# Designing a minibinder against a Mesomycoplasma DNA protection protein

How can a small binder cover greasy side chains when charged ones lie all around them? That is the problem posed by this site on the DNA protection during starvation protein from Mesomycoplasma, where phenylalanines and leucines sit among lysines, glutamates and an arginine.

Target sequence: MKNNKNELFFLETLQSTLQIAYQNISNIHWHISGLHFFTIHKQTDKLRADILEFIDMTAEKLVMLHHNAIVDSKKIEQLSRIKEDTSLSFKEDSTQLVVNYLEEILKLITSVTFSFSATVQPMIDEIILSLDKWRWQFEKNY

Starting binder: MEEILKEFARDIMSFVEAALDFFLSDDDDELTEEEAKFFRQSVRLHYESAKKDYLRRIEEELRKQ

Modelled complex:
């Protein structure tokens, strides 16, 4: 357990960041209006479904490694690289907010200075592949 | 302006608190060299993200004046 502290702390940070991203993207999904409504509403729904899957995968990985998933909202707030957004009105330029959230998650992953264990690395690769593609797609919708 | 700075400082200290609680939770050792390296990197990266948000909020506040 101690020899994996960096990986476990990273996974706690990743779970927390993904959960806040999910919440913020859900807020956009619910409160988007104006130009490009149909596209943004639809694509944020698909994105948040993928993020929900990654939250589950990350939380389960912590349990598989004999730790607990994070369930404390205060801890999630403390560890998250992304801050909650309580705005209630979003327009078509909210695609830039989505890009920024995805870039924070990708930066969290790519800035790691240690190697992931063999059982964690495939999950990380899957998350990178998905979110990098989502970032590109939302960048094109400006 | 003062409240935005306080929020920025609180955010950084809250992350540091959570990180220290994690790395020092079981009493039997100080941080290893690799743990200390990752701890410092994590704090720096959190600071960079929080600073970007803080500067954006300061700019918005000044524009209102």
């Amino acid at each position: 357990m101690k020899n994996n502290k960096n990986e476990l702390f990273f996974l706690e940070t990743l779970q927390s960041t993904l959960q806040i991203a999910y919440q913020n993207i859900s807020n956009i999904h619910w409160h988007i209006s104006g130009l490009h409504f149909f596209t943004i509403h639809k694509q944020t729904d698909k994105l948040r479904a993928d993020i929900l899957e990654f939250i589950d995968m990350t939380a389960e990985k912590l349990v598989m490694l004999h730790h607990n998933a994070i369930v404390d909202s205060k801890k999630i707030e403390q560890l998250s690289r992304i801050k909650e957004d309580t705005s209630l009105s979003f327009k078509e330029d909210s695609t830039q907010l989505v890009v920024n959230y995805l870039e924070e998650i990708l930066k969290l992953i790519t800035s790691v200075t240690f190697s992931f264990s063999a059982t964690v690395q495939p999950m990380i690769d899957e998350i990178i592949l998905s979110l990098d593609k989502w970032r590109w797609q939302f960048e094109k919708n400006y | 302006m003062e409240e935005i700075l306080k929020e920025f400082a609180r955010d950084i200290m809250s992350f540091v608190e959570a990180a220290l609680d994690f790395f020092l939770s079981d009493d039997d050792d100080e941080l290893t060299e690799e743990e200390a390296k990752f701890f410092r990197q994590s704090v720096r990266l959190h600071y960079e993200s929080a600073k970007k948000d803080y500067l954006r909020r300061i700019e918005e506040e000044l524009r209102k004046q």

The binder has 65 residues and meets the site with two helices and their connecting loop. Nothing here is measured: structures and binding effects all come from computation. Each mutant is built from, and compared with, the current lead, initially the starting binder. Residues belong to the binder unless marked as the target's.

## Phe15→Val and Asp29→Tyr

What follows from shrinking a first-helix side chain and adding a ring to the loop?

Result: Predicted affinity decreases sharply, and the binder cannot be placed reliably. Phe15 lay against target Phe9 and Leu79, which valine may be too short to reach. Asp29 had no regular partner.

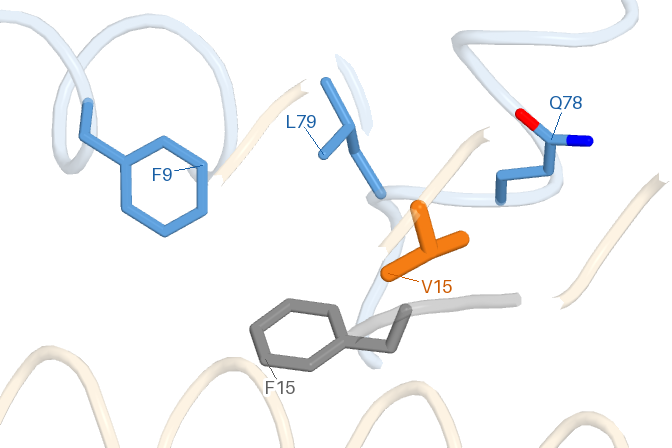
Phe15→Val near target Phe9, Gln78 and Leu79, with the old side chain gray, the new orange and target residues blue. Throughout, dashed lines are the polar contacts of just the one model drawn; the text follows the consensus of the predictions, so the two can differ.

## Phe22→Asn, Phe23→Leu and Ser49→Thr

Can the first helix spare two rings while the second gains a methyl group?

Result: Predicted binding is greatly reduced, with no dependable docking. Both phenylalanines covered target Lys5 and Phe9, so lost nonpolar surface is a plausible cause. Ser49, which hydrogen-bonded to target Glu104, may also contribute.

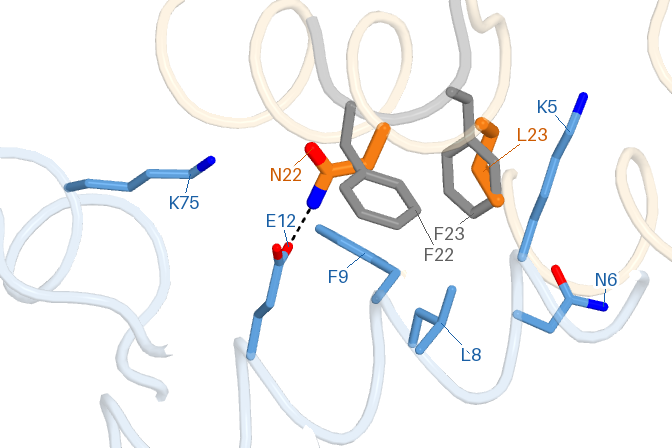
Phe22→Asn and Phe23→Leu near target Lys5, Leu8 and Phe9.

## Glu35→Arg, Phe38→Val and Gln41→Glu

How does the second helix take altered charges and a smaller hydrophobe?

Result: The modelled interaction gets much weaker. Phe38 touched target Asn6, Phe9, Phe10 and Phe114, whereas valine keeps only Asn6. Arg35 puts positive charge beside target Lys5, and backbone hydrogen bonds from Phe23 and Glu34 disappear. Glu41 retains contact with target Thr113.

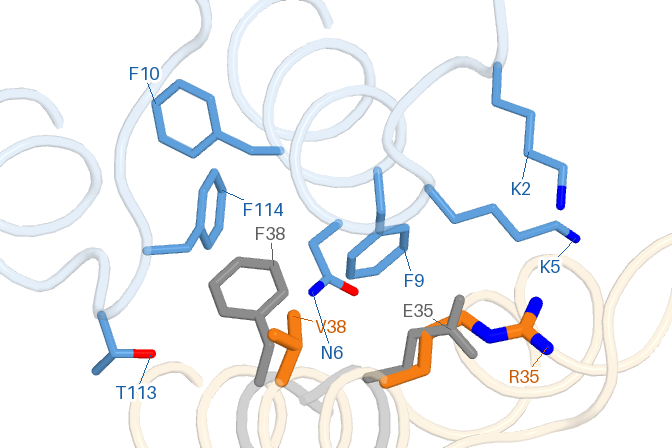
Phe38→Val and Glu35→Arg near target Lys5, Asn6, Phe10 and Phe114.

## Glu17→Tyr, Glu34→Gln and Glu35→Tyr

What if three helical glutamates become neutral?

Result: This mutant is inferior by the score. Tyr35 reaches target Asn6 as well as Lys5, but position 34 loses its backbone hydrogen bond to that asparagine, and Phe38 leaves target Phe9. Tyr17 finds no lasting partner.

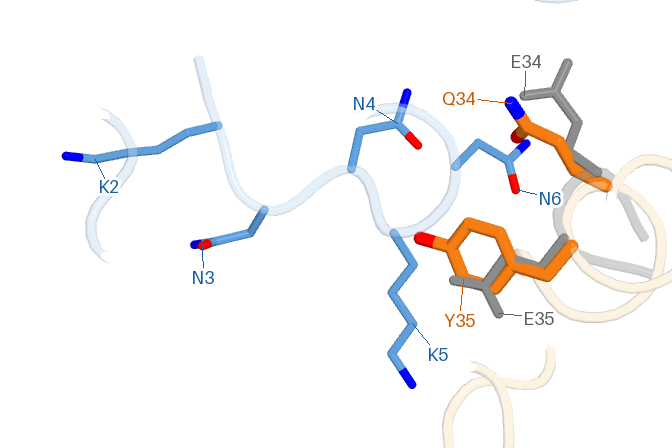
Glu35→Tyr and Glu34→Gln near target Lys5 and Asn6.

## Phe38→Leu and Ser49→Tyr

What happens when the second helix loses one ring and gains another?

Result: Predicted affinity falls steeply, leaving the binder's placement uncertain. Leucine may fit the target's phenylalanine cluster poorly, or tyrosine may crowd target Arg81 and Glu104, where serine sat.

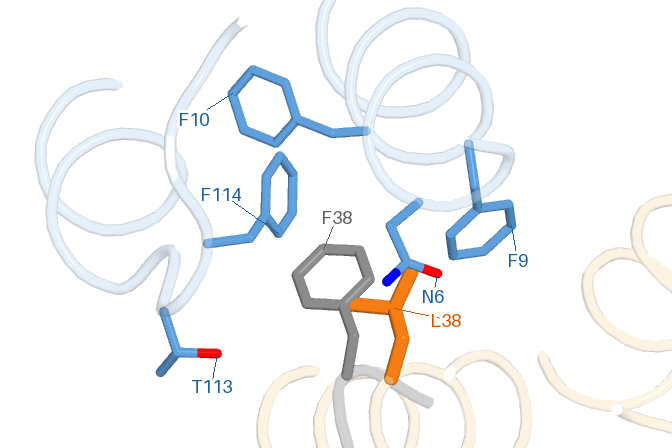
Phe38→Leu near target Phe9, Phe10 and Phe114.

## Phe22→His and Asp53→His

What does a histidine in each helix do?

Result: The modelled interaction gets stronger, making this mutant the current lead. Like phenylalanine, His22 rests on target Leu8 and Phe9, but its polar ring also hydrogen-bonds to the backbone of target Lys5. His53 meets target Lys83, where aspartate had no stable contact. Either substitution could be responsible.

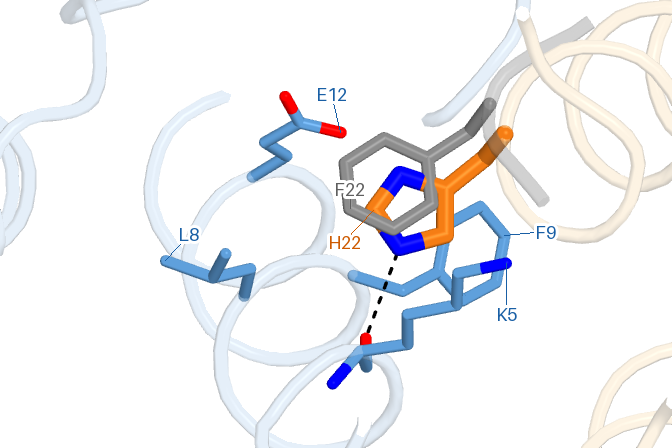
Phe22→His near target Lys5, Leu8, Phe9 and Glu12.

## His22→Phe, Ser42→Ala and His53→Tyr

How do larger rings at both positions compare, alongside a second-helix alanine?

Result: Predicted binding is reduced. Phe22 spreads to target Glu12 and His67 but cannot make histidine's hydrogen bond, suggesting that the bond outweighs broader coverage. Tyr53 still meets target Lys83, while Ala42 gives up faint contacts with target Phe9 and Arg81.

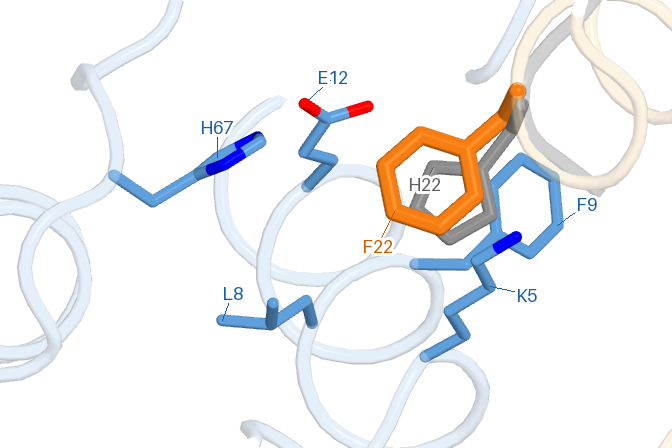
His22→Phe near target Lys5, Phe9, Glu12 and His67.

## Phe38→Leu and Glu48→Asp

What does leucine do when paired with a shortened second-helix acid?

Result: Predicted affinity decreases substantially. Leu38 keeps target Asn6 and Phe114 but loses Phe10 and Val112. Neither acid at position 48 engages the target consistently, so the missing ring is the likelier cause.

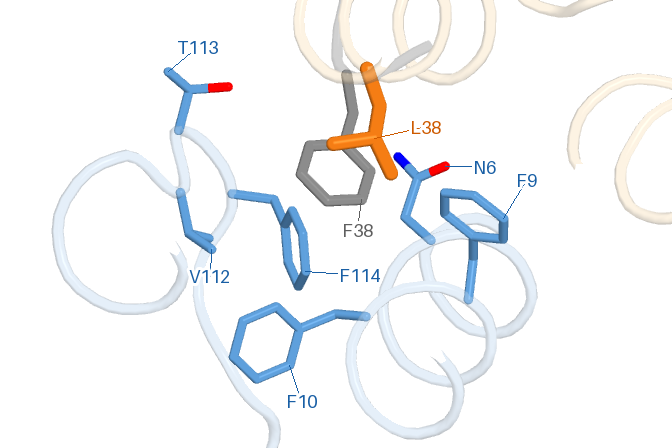
Phe38→Leu near target Asn6, Phe10, Val112 and Phe114.

## Asp28→Ile, Asp29→Ala and Ser49→Gln

What comes of removing two loop charges and lengthening the serine?

Result: By the score, this mutant is far inferior. Gln49 touches target Arg81 and Glu104 but lacks serine's hydrogen bond to the latter. The loop positions have no persistent contacts before or after, though losing their negative charge could matter near the target's lysines.

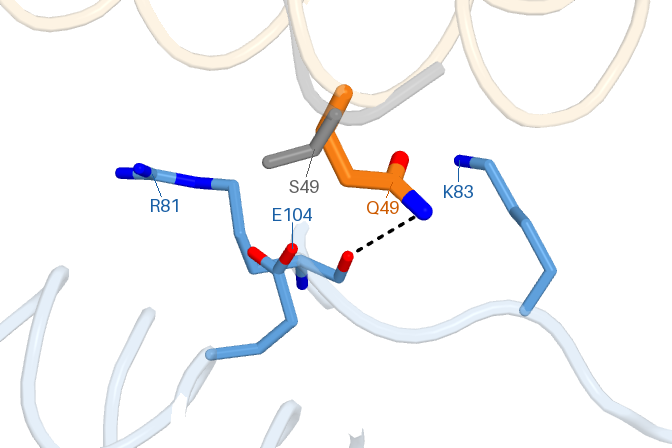
Ser49→Gln near target Arg81, Lys83 and Glu104.

## Ala18→Ser and His22→Asn

How do two small polar side chains fare on the first helix?

Result: The modelled interaction gets weaker. Asn22 preserves the bond to the backbone of target Lys5 but loses target Leu8, hinting that the ring matters too. Ser18 hydrogen-bonds to target Gln78, but Ser14 stops doing so.

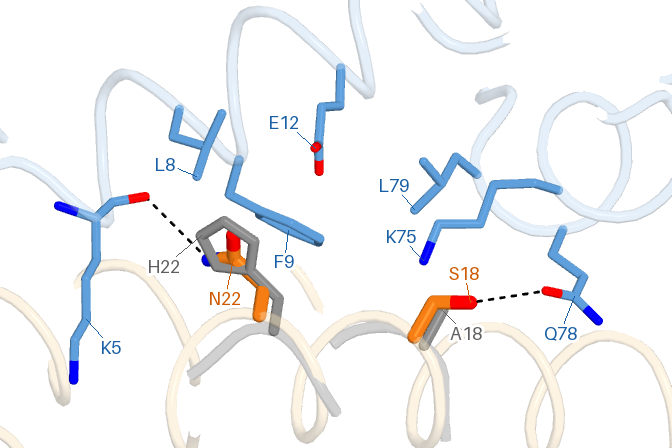
His22→Asn and Ala18→Ser near target Lys5, Leu8 and Gln78.

## Phe23→Met, Asp29→Tyr and Phe38→Met

Can methionine stand in for phenylalanine on both helices, with tyrosine in the loop?

Result: Predicted binding is severely reduced, and no trustworthy arrangement emerges. Phe23 covered target Lys5, Asn6 and Phe9, while Phe38 reached target Phe10, Val112 and Phe114. Flexible methionine probably imitates these flat rings poorly.

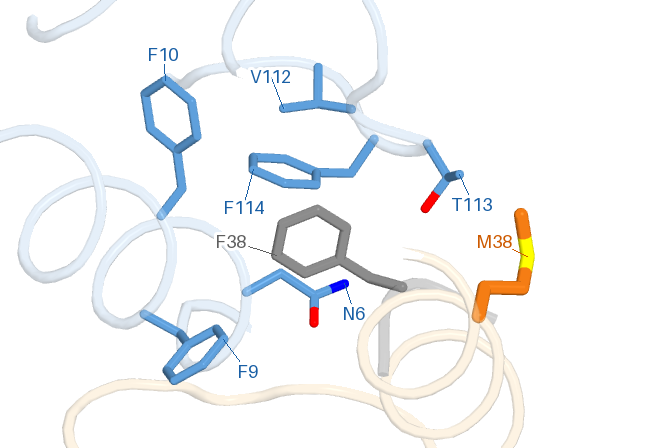
Phe38→Met, overlaid on the current lead's pose, near target Phe10, Val112 and Phe114.

## Ala19→Gln and Asp28→Asn

What is the effect of one amide in the first helix and another in the loop?

Result: Predicted affinity decreases. Gln19 touches target Phe9 as alanine did, and position 28 remains unengaged. Phe38 loses target Phe10, perhaps because the bulkier glutamine shifts the fit.

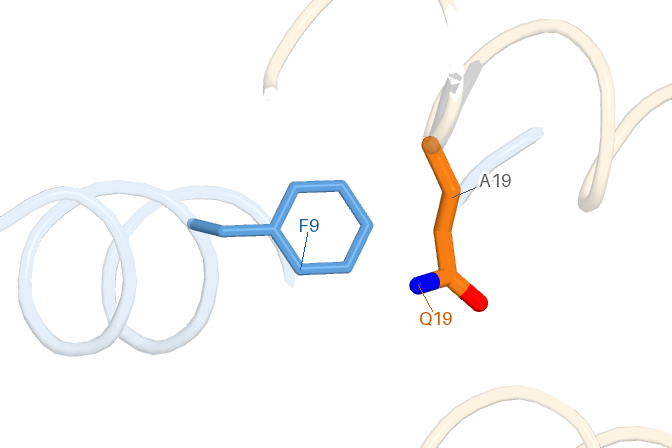
Ala19→Gln beside target Phe9.

## Glu34→Trp and Ser49→Asp

What if the second helix exchanges an acid for a ring and gains an acid further along?

Result: The modelled interaction gets far weaker. Trp34 keeps its backbone bond and adds target Phe114, but Phe38 loses target Phe10 and Val112. Asp49 forms salt bridges with target Arg81 and Lys107, yet probably repels target Glu104, serine's former partner.

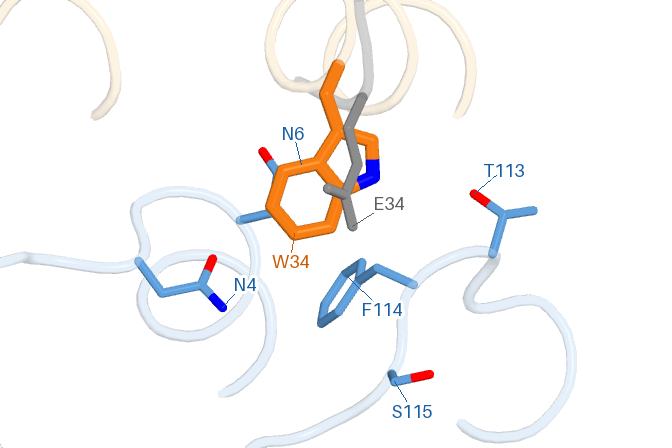
Glu34→Trp near target Asn6, Thr113 and Phe114.

## Phe15→Ala and Glu17→Ala

How does the first helix respond to two alanines?

Result: Predicted binding is reduced. Ala15 loses target Phe9 and Leu79, probably leaving them less covered, and Glu17 had only grazed target Gln78. The contacts do not explain why the earlier valine mutant suffered more.

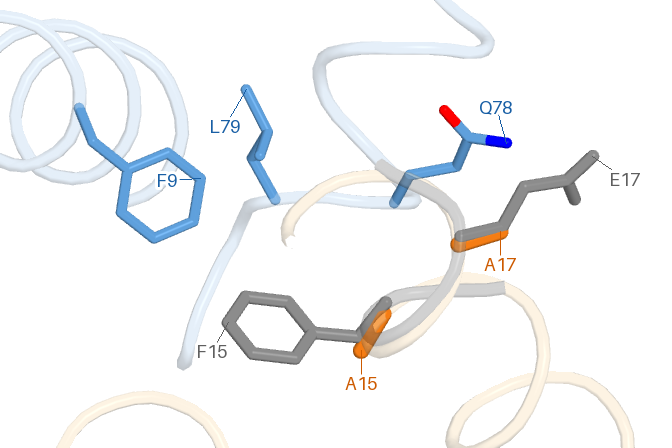
Phe15→Ala and Glu17→Ala near target Phe9, Gln78 and Leu79.

## Glu35→Phe and Leu45→Ala

What follows from moving hydrophobic bulk toward the start of the second helix?

Result: The mutant is markedly inferior by the score. Phe35 abandons target Lys5, whose charge glutamate complemented. Glu34 loses its backbone bond, and Phe38 loses target Phe10 and Val112. Position 45 makes only slight contact either way.

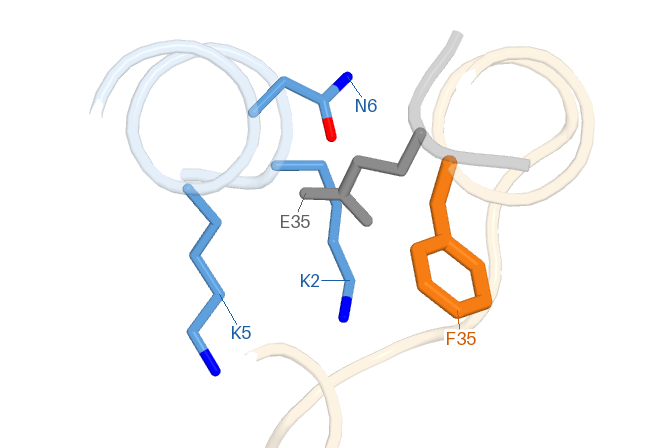
Glu35→Phe near target Lys2, Lys5 and Asn6.

## Phe15→Lys, Glu35→Ile and Gln41→Met

How does a first-helix charge combine with two second-helix hydrophobes?

Result: Predicted affinity drops heavily, and the docking is unresolved. Lysine plausibly suits target Phe9 and Leu79 badly. The polar side chains beside target Lys5 and Thr113 are also gone, so the cause may be shared.

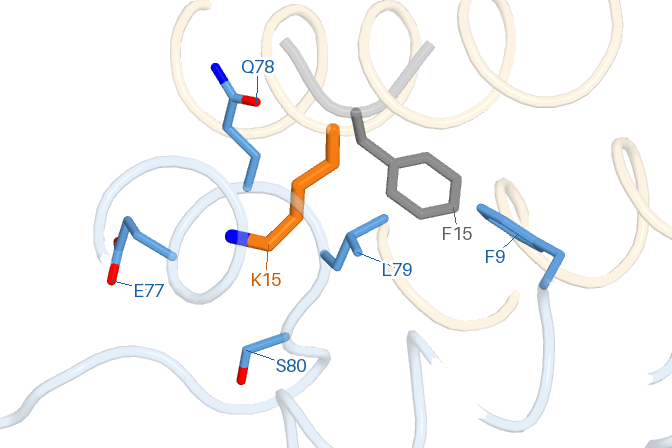
Phe15→Lys near target Phe9, Gln78 and Leu79.

## Asp11→Tyr, His22→Asp and Leu45→Asp

What happens when the helices lose one aspartate and gain two?

Result: The modelled interaction gets much weaker. Asp22 pairs with target Lys75, but loses histidine's hydrogen bond and approaches the like charge of target Glu12. Tyr11 gives up a salt bridge to target Lys83. New hydrogen bonds from Tyr11 to target Ser80 and Asp45 to target Ser111 apparently cannot compensate.

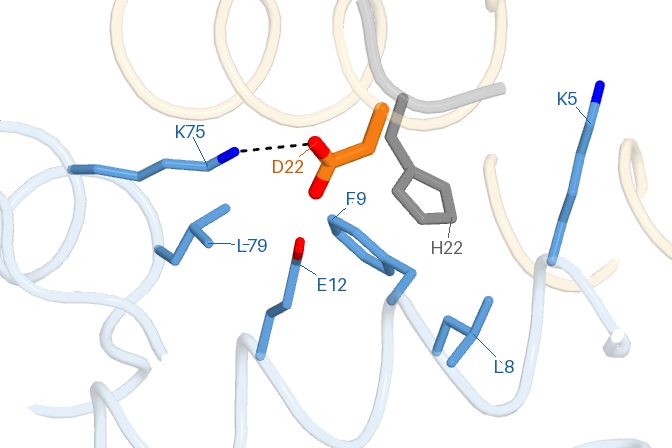
His22→Asp near target Lys5, Phe9, Glu12 and Lys75.

## Ala18→Gly and Asp29→Ser

What do smaller residues do in the first helix and loop?

Result: Predicted binding is greatly reduced, with no convincing placement. Glycine removes the methyl group that met target Gln78 and may loosen the helix. Although Asp29 has no regular partner, every mutant replacing it suffers badly, so it may matter indirectly.

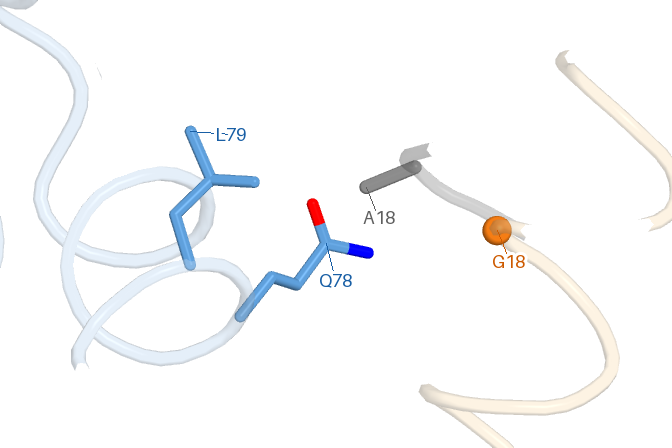
Ala18→Gly, overlaid on the current lead's pose, near target Gln78 and Leu79.

## Ser14→Gly, Glu34→Asp and Phe38→Tyr

What comes of trimming a side chain in each helix and giving a ring a hydroxyl?

Result: Predicted affinity increases, and this mutant becomes the current lead. Tyr38 keeps phenylalanine's partners and adds target Phe9 and Thr113. Asp34 retains the backbone bond to target Asn6. Gly14 loses the hydrogen bond to target Gln78, while Gln41 gains one to the backbone of target Ser111. Tyrosine's wider coverage is a plausible explanation, but is not tested alone.

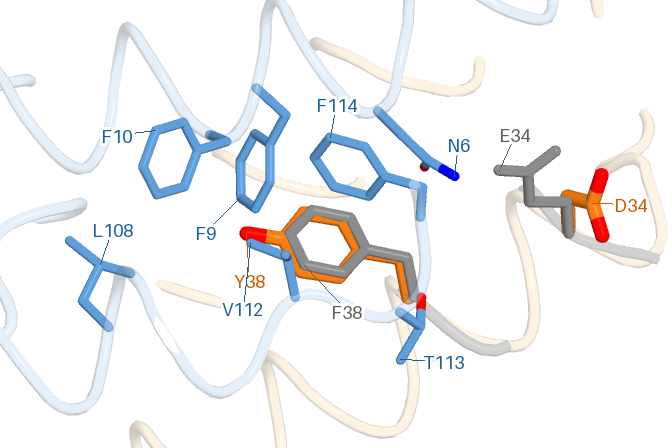
Phe38→Tyr and Glu34→Asp near target Asn6, Phe9, Phe10, Thr113 and Phe114.

## The resulting design

The best design carries Ser14→Gly, Phe22→His, Glu34→Asp, Phe38→Tyr and Asp53→His. It is far superior to the starting binder by the score, and its interface is modelled with confidence.

Final binder: MEEILKEFARDIMGFVEAALDHFLSDDDDELTEDEAKYFRQSVRLHYESAKKHYLRRIEEELRKQ

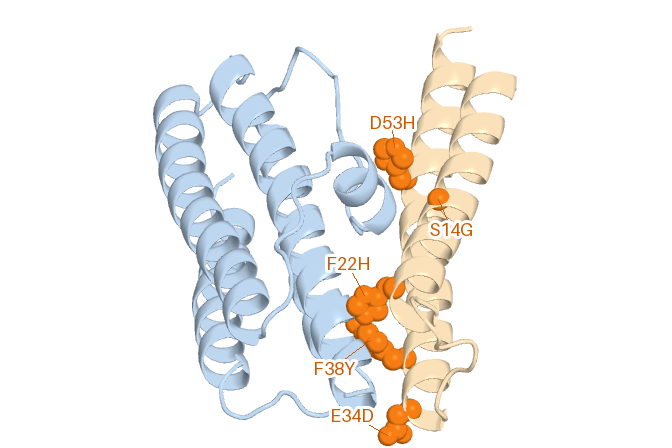
The whole final complex, with the target pale blue, the binder pale orange and side chains that differ from the start as orange spheres.

## What this target wants from a binder

Every mutant combines substitutions, so these preferences are inferences. The predictions favor rings around target Phe9: phenylalanine at binder positions 15 and 23, tyrosine or phenylalanine at 38 to reach target Phe10 and Phe114, and histidine at 22 for both packing and hydrogen bonding. Alanine suits neighboring positions 18 and 19.

Around this core, they favor polar partners. Asp11 and His53 meet target Lys83, Asp28 and Glu35 lie by target Lys5, and Gln41 bonds to target Ser111. Position 34 keeps an acid and its backbone bond to target Asn6, while small, neutral Ser49 bonds to target Glu104.

The predictions argue against replacing the core rings with nonaromatic side chains, placing acids beside target Glu12 or Glu104, and stripping negative charge from the loop or position 35. New contacts at the edge seem a poor trade when the aromatic core loses its own.